The starting design was a nanobody of 125 residues, modelled against a STAS domain-containing protein from Pseudomonadota.

Target sequence: MSQDAPRSWRPTTQLTFETAGEMRDAARRAVAEGARRIDLSEVPQADSAGLALLLDVCREAKRQKQSIDIVGLPDGLTSLADLYGVSDLLPLADSASA

Starting nanobody: QVQLVESGGGSVQAGGSLRLSCAASGNNARILQMGWFRQGPGKEREGVASISISSGSTYYTDSVKGRFTISQDNAKNTIYLQMNSLKPEDTAMYFCAGLFLVPYPDGSKSLRFYWGRGTQVTVSS

Folding the sequences together gives this model.
């Protein structure tokens, strides 16, 4: 890892209830190491627990006055965020990139 | 404030059974999903079983299918893990976890994931 490059957390496993323990540890490490981007483009599955974990990561970053963005949000998480009314809490990357 | 309290851990010989309980408490939070995780010595924490509170749908990791059963008692806000045919490799700290929809005074809601403190299960050969 270079201090000269943007730091990303780029999980490759599912972001779900059953992986939440592993993903919690990974997210904590990434935030502690200064991650500023969450890249979900390689996440094969995500559910409501995954959404809750993302929201927790974003809350912690905001508490530390850090800027974080999210890229590659799975369509399923977009739907869940709308369902629970939390879409505006996700710092999504510029939609013009679509 | 949401709290998750596990109980039912202990020591048992291989082939034996244990039943874990996890009671959820907290003002006005709605339980969406609850489950069990475990972490053995020198191993990663892994999901064991979960249950969607509204639908009753269950998930089990492959290594426990047919031996463990998750169930719920919604009147007590409690889930159980019946663990049968226990093996030494089931030895671990078992953690309850839950996904909650938590209301705030301003009328908004948030999705929160909470963890219990864990209960030890030890299976001797």
């Amino acid at each position: 890892m270079s201090q000269d490059a943007p730091r990303s957390w780029r999980p490759t496993t599912q972001l779900t209830f059953e992986t939440a323990g592993e993903m919690r540890d990974a997210a904590r490490r990434a935030v502690a190491e200064g991650a500023r981007r969450i890249d979900l483009s390689e996440v094969p599955q995500a559910d409501s627990a995954g959404l809750a974990l993302l929201l927790d990561v974003c809350r912690e970053a905001k508490r530390q006055k850090q800027s974080i963005d999210i890229v590659g949000l799975p369509d399923g998480l977009t739907s869940l965020a709308d369902l629970y009314g939390v879409s505006d809490l996700l710092p999504l990357a510029d939609s013009a990139s679509a | 404030q949401v709290q998750l309290v596990e109980s039912g851990g202990g020591s048992v010989q291989a082939g034996g059974s244990l039943r874990l309980s996890c009671a959820a408490s907290g003002n006005n939070a709605r339980i969406l999903q609850m489950g069990w995780f475990r972490q053995g010595p020198g191993k990663e924490r892994e999901g064991v079983a979960s249950i969607s509170i509204s639908s009753g749908s269950t998930y089990y990791t492959d290594s426990v299918k047919g031996r463990f059963t998750i169930s719920q008692d919604n009147a007590k806000n409690t889930i159980y893990l019946q663990m049968n045919s226990l093996k030494p490799e089931d030895t671990a700290m078992y953690f309850c976890a839950g996904l909650f929809l938590v209301p705030y005074p301003d009328g908004s809601k948030s999705l929160r994931f909470y963890w219990g403190r864990g209960t030890q299960v030890t299976v001797s050969s």

Numbering runs sequentially along each chain, with no antibody scheme. The nanobody sat on a mostly helical face of the target. Its Gln33, Phe37, Ser50 and Phe113 gathered around the target's Phe17, while Leu99 and Leu111 of CDR3 covered a stretch from the target's Ser48 to Ala52. Its Leu32, Leu101 and Leu111 met the target's Tyr84. All structures and binding effects here, however plausible, are computed predictions rather than measurements.

Taken together, Leu32 to Trp and Leu99 to Trp were predicted to disfavor binding strongly. Leu32 had rested on the target's Tyr84, and Leu99 on its Ser48 and Ala49. The mutant had no reliable placement, perhaps because there was too little room for the bulky indole rings.

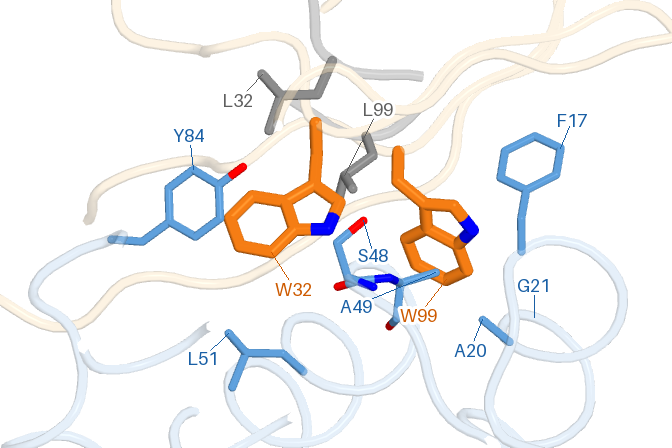
Leu32 to Trp and Leu99 to Trp near the target's Ser48, Ala49 and Tyr84, with old side chains gray, new ones orange and target residues blue. Each close-up shows one of several predicted models, with close polar atoms joined by dashes; a bond that most other predictions lack is treated as absent in the text.

With Gly98 to Tyr and Phe113 to Tyr, the binder was expected to hold the target less avidly. Gly98 had grazed the target's Phe17, but Tyr98 found no lasting contact. Tyr113 kept the old ring's contacts with the target's Phe17, Ala20 and Ala49. The pose shifted, possibly to accommodate the added bulk.

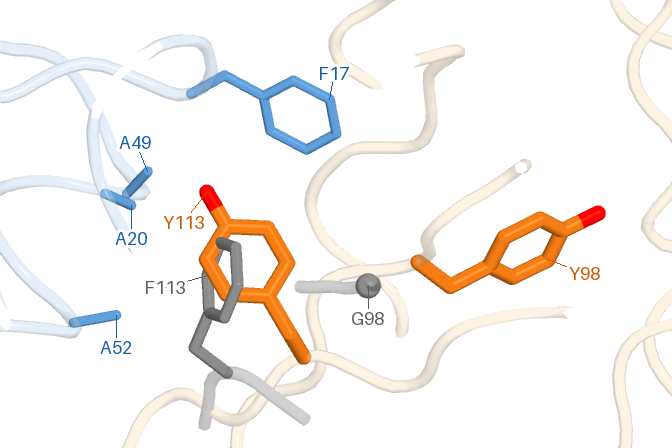
Phe113 to Tyr and Gly98 to Tyr, with the target's Phe17, Ala20 and Ala49.

Swapped into the current lead, still the starting design, Gly35 to Ser and Leu111 to Met badly impaired predicted binding. Gly35 had lain just within reach of the target's Phe17, and Leu111 had bridged its Leu51, Ala52 and Tyr84. No convincing complex emerged. Flexible methionine may fill that hydrophobic patch less well, though the serine could equally be responsible.

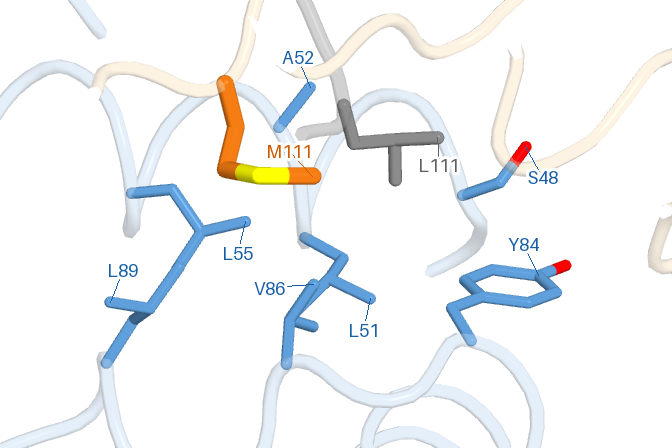
Leu111 to Met among the target's Leu51, Ala52 and Tyr84.

The sequence containing Met34 to Val and Ser50 to Leu bound more loosely in the model. Val34 lost a faint contact with the target's Phe17, while Leu50 leaned on that ring as the serine had. New contacts appeared, including a hydrogen bond from the binder's Tyr59 to the target's Glu18. However, the binder's Gln33 left Phe17 and its Leu99 left Ala49, which may have mattered more.

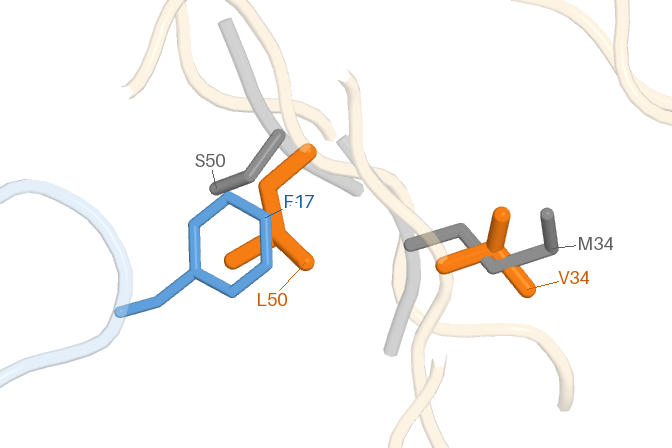
Ser50 to Leu and Met34 to Val, with the target's Phe17.

With Tyr59 to Phe and Leu111 to Ala, the modelled complex seemed more loosely bound. Phe59 still lay against the target's Glu18, but Ala111 reached only Ala52, giving up the target's Leu51 and Tyr84, and the pose moved. Alanine was probably too short to span the patch.

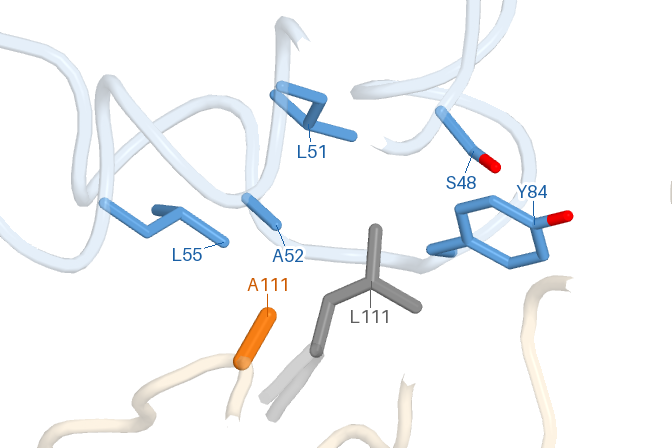
Leu111 to Ala beside the target's Leu51, Ala52 and Tyr84.

As a pair, Tyr59 to Asn and Lys109 to Ala appeared to disfavor binding in the prediction. Asn59 kept contact with the target's Glu18 and added a hydrogen bond, although the binder's Phe37 lost touch with that glutamate. Position 109 only brushed the target's Val86, before and after. The new bond may not have made up for losing a broad aromatic ring.

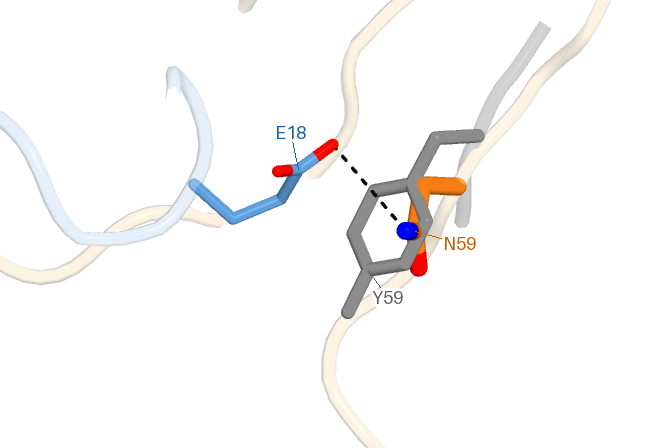
Tyr59 to Asn next to the target's Glu18.

With Gly35 to Tyr, Ser50 to Phe, Leu101 to Gln and Arg112 to His, the binder was predicted to bind less avidly. Both new aromatics met the target's Phe17, but the pose shifted and the binder's Gln33 and Phe37 lost that ring, suggesting crowding. Gln101 traded packing on the target's Tyr84 for a hydrogen bond to its backbone. His112 rested on the target's Arg59, where arginine had put two positive charges close together.

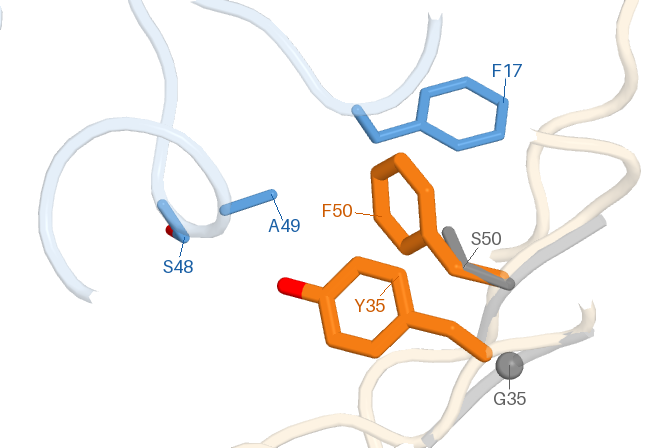
Gly35 to Tyr and Ser50 to Phe near the target's Phe17 and Ala49, with the old binder laid onto the new pose.

Introduced into the current lead, Gly35 to Ile and Arg112 to His weakened computed binding. His112 again replaced the like-charge pairing with packing on the target's Arg59. Ile35 reached the target's Phe17, but the binder's Gln33 and Phe113 lost it. A side chain at 35 seemed to displace existing partners of that ring.

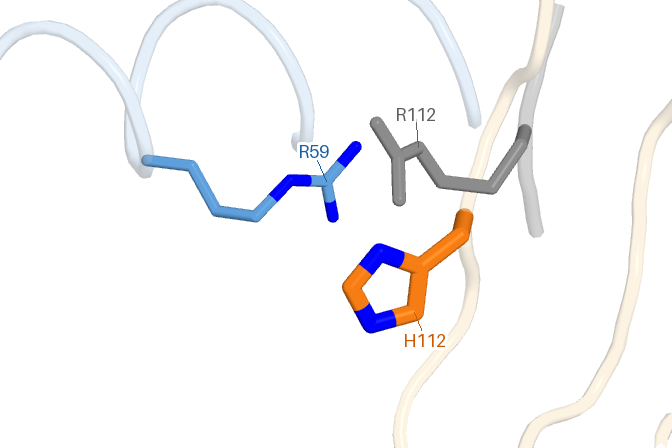
Arg112 to His beside the target's Arg59.

The mutant carrying Gln33 to Glu and Leu101 to Ile was predicted to bind more tightly, and became the current lead. The substituted positions kept their target partners, Phe17 and Tyr84 respectively. The visible gains lay in the framework: the binder's Glu44 exchanged an awkward proximity to the target's Glu22 for a salt bridge with its Arg29, and the binder's Arg45 packed on Gly21 and formed a backbone hydrogen bond with Glu22. These modest substitutions may have let the framework settle better.

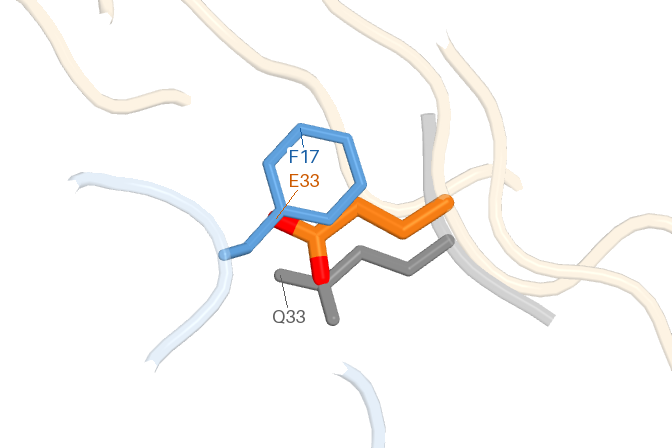
Gln33 to Glu against the target's Phe17.

With Glu33 to Ser and Arg112 to Val, the predicted complex seemed far more loosely bound. Ser33 still touched the target's Phe17. In the current lead, Arg112 had packed on the target's Arg59 and formed a salt bridge with its Asp56, whereas short, uncharged valine made only glancing contacts. The framework's new salt bridge and backbone bond also disappeared.

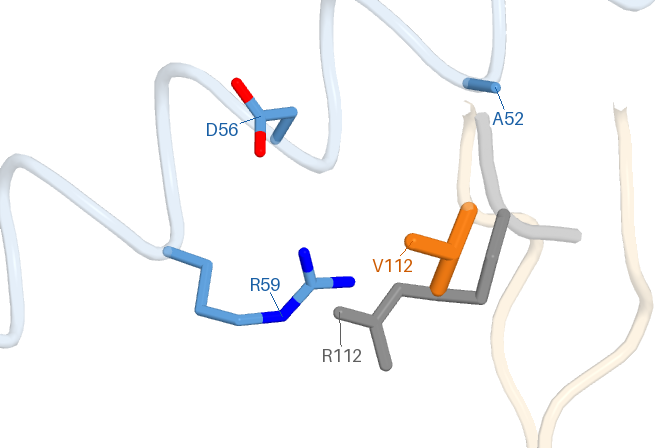
Arg112 to Val, with the target's Ala52, Asp56 and Arg59.

In combination, Leu32 to Pro, Gly35 to Val, Tyr59 to Ser and Leu99 to Ser were computed to disfavor binding heavily. No dependable pose remained. Leu32 and Gly35 had made only light contacts, but Tyr59 had covered the target's Glu18, and Leu99 its Phe17, Ser48 and Ala49. The serines plausibly removed needed packing, and proline may have distorted CDR1.

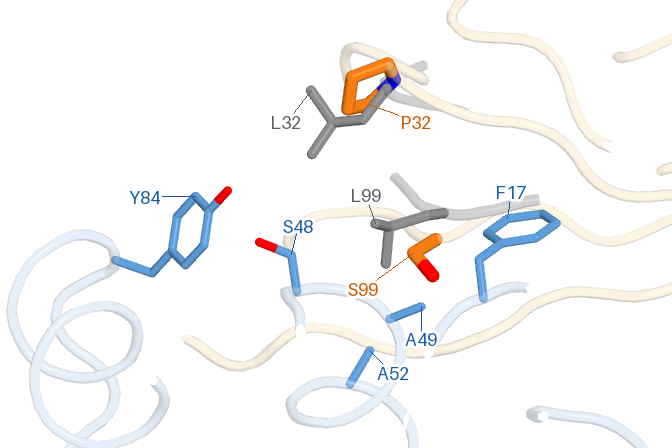
Leu99 to Ser and Leu32 to Pro laid onto the earlier design's pose, near the target's Phe17, Ala49 and Tyr84.

With Leu111 to Tyr and Arg112 to Lys, the binder was expected to bind far less avidly. It could not be placed with confidence. Tyrosine may have been too large for the leucine's seat among the target's Ser48, Leu51, Ala52 and Tyr84, while lysine kept the charge but perhaps not the geometry for pairing with its Asp56.

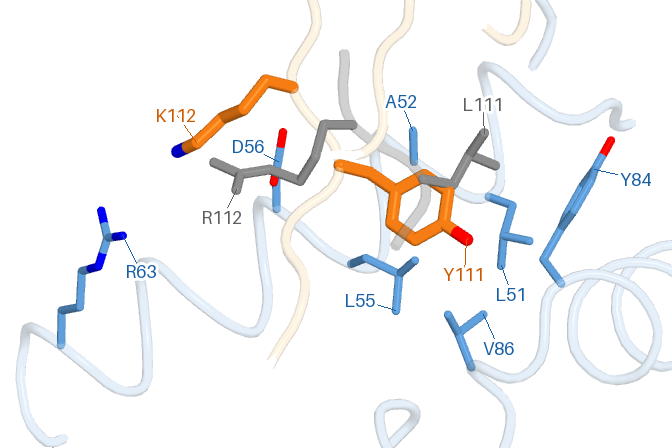
Leu111 to Tyr and Arg112 to Lys, with the target's Leu51, Ala52, Asp56 and Tyr84.

Swapped into the current lead, Lys109 to Asn and Phe113 to Leu boosted predicted binding, and both were carried forward. Lysine had only skimmed the target's Tyr84 and Val86, whereas asparagine hydrogen-bonded to the Tyr84 backbone. Leu113 held the target's Phe17 but released Ala20 and Ala49. The new bond is an appealing explanation, though neither substitution was tried alone.

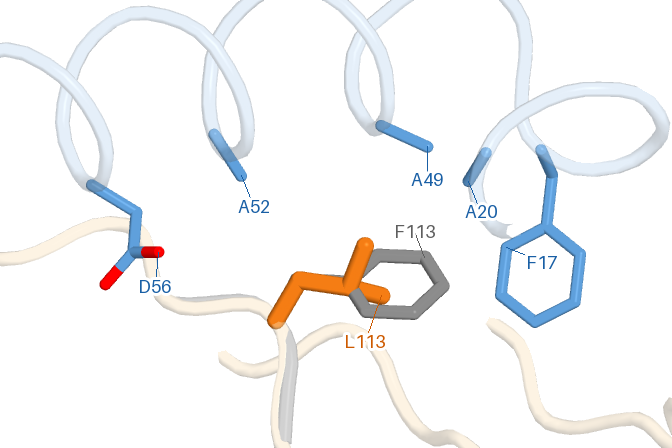
Phe113 to Leu near the target's Phe17, Ala20 and Ala49.

The sequence containing Gly35 to Tyr and Leu99 to Arg was modelled as binding much more loosely, with no trustworthy pose. Arginine brought a charge to where leucine had covered the target's small, uncharged Ser48 and Ala49. Tyrosine may again have crowded the target's Phe17.

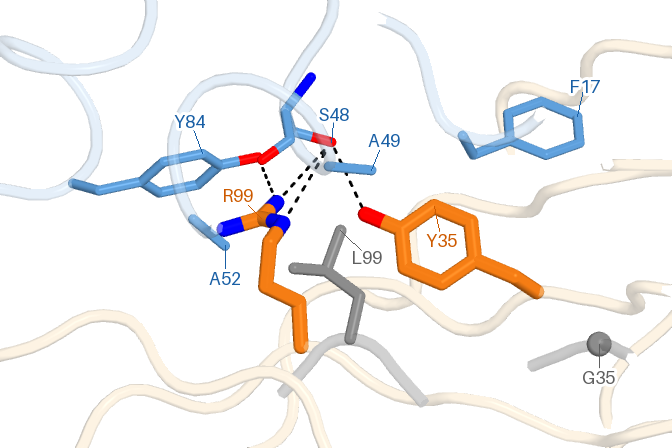
Leu99 to Arg and Gly35 to Tyr, with the target's Phe17, Ser48 and Ala49.

With Ala29 to Ser, Arg30 to Lys, Ile31 to Ala and Val102 to Thr, the computed complex seemed more tightly bound, making this the current lead. None of these residues touched the target consistently, before or after, so the contacts do not explain the gain.

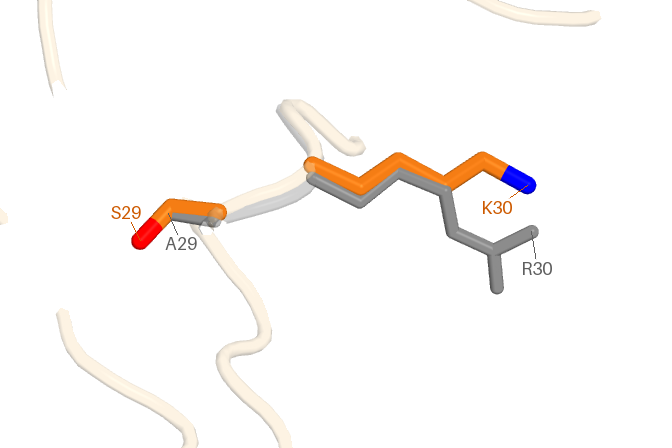
Ala29 to Ser and Arg30 to Lys, with no target residue close enough to be drawn.

Taken together, Glu33 to Arg and Gly35 to Leu appeared to disfavor predicted binding sharply. Glu33 had packed on the target's Phe17 near its acidic Glu18 and Asp47, so a positive charge might have suited the site. Yet no credible pose was found, and extra bulk beside Phe17 may have outweighed any attraction.

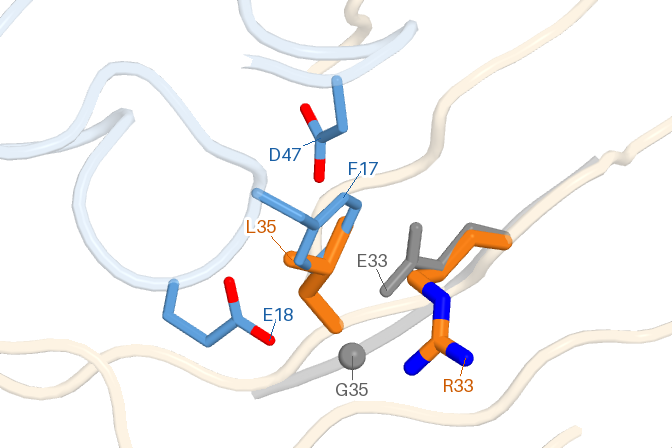
Glu33 to Arg and Gly35 to Leu laid onto the earlier design's pose, with the target's Phe17, Glu18 and Asp47.

With Asn109 to Thr and Arg112 to Glu, the binder was predicted to bind less avidly. Thr109 preserved the hydrogen bond to the target's Tyr84 backbone. Glu112 replaced packing and like-charge proximity with a salt bridge to the target's Arg59. These seemingly favorable contacts leave the decline unexplained.

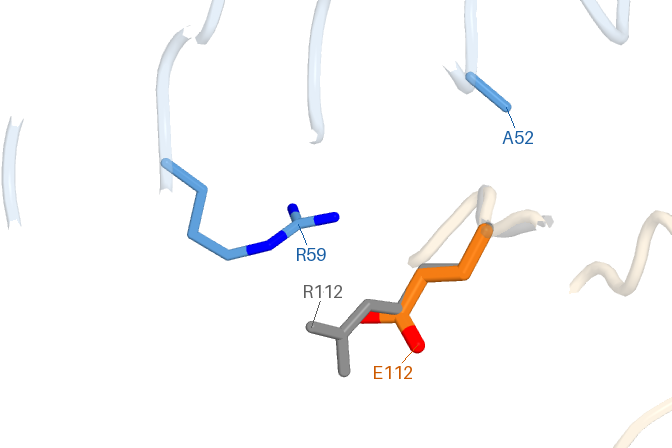
Arg112 to Glu, with the target's Ala52 and Arg59.

Placed in the current lead, Leu99 to Ala and Asn109 to Asp severely impaired modelled binding. Ala99 kept the target's Ala49 but lost Phe17 and Ser48, and Asp109 lost the bond to its Tyr84 backbone. The binder's Leu111 and Leu113 also let go of Tyr84 and Phe17 respectively, suggesting that CDR3 had loosened more widely.

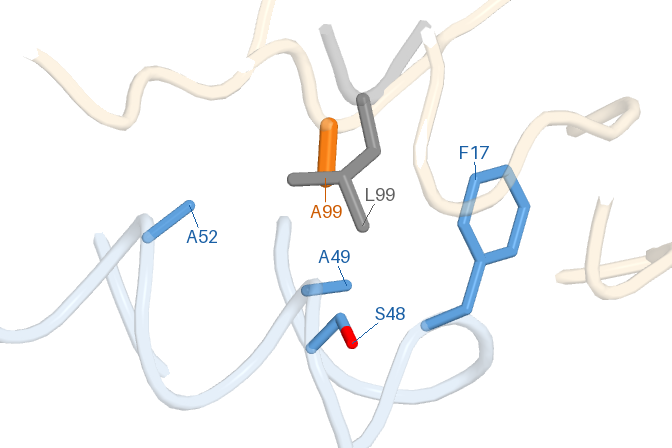
Leu99 to Ala among the target's Phe17, Ser48 and Ala49.

The best design overall therefore carried Ser29, Lys30, Ala31, Glu33, Ile101, Thr102, Asn109 and Leu113. Its interface was confidently modelled, and its predicted binding was far better than at the start.

Final nanobody: QVQLVESGGGSVQAGGSLRLSCAASGNNSKALEMGWFRQGPGKEREGVASISISSGSTYYTDSVKGRFTISQDNAKNTIYLQMNSLKPEDTAMYFCAGLFITPYPDGSNSLRLYWGRGTQVTVSS

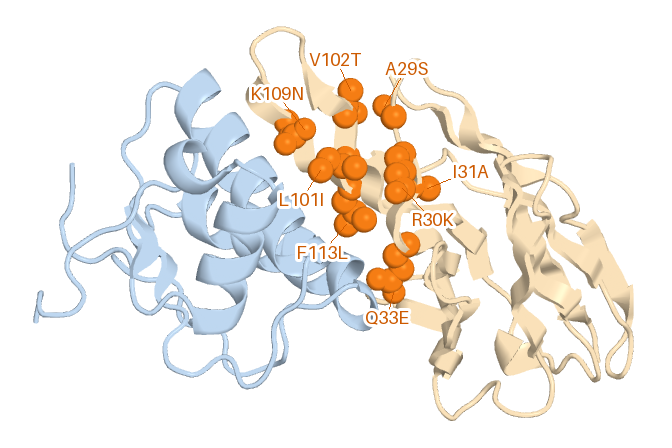
The whole final complex, with the target pale blue, the binder pale orange and side chains that differ from the start as orange spheres.

Since substitutions always came in groups, the lessons for single positions are inferences. The predictions favor a binder that surrounds the target's Phe17 with Glu33, Phe37, Ser50, Leu99 and Leu113, leaving glycine at 35. They favor medium, branched hydrophobic side chains in CDR3: Leu99 over the target's Ser48 and Ala49, Leu111 across its Leu51, Ala52 and Tyr84, and Ile101 against Tyr84. Around this core, they favor a small polar residue such as Asn109 bonding to the Tyr84 backbone, Tyr59 on the target's Glu18, and framework Arg45 and Trp115 against its Gly21.

The predictions argue against adding a side chain at 35, enlarging 50, or replacing the leucines at 99 and 111, whether with larger or smaller residues. They also caution against changing a residue just because like charges lie close: Arg112 sat beside the target's Arg59, yet every mutant that replaced it fared worse.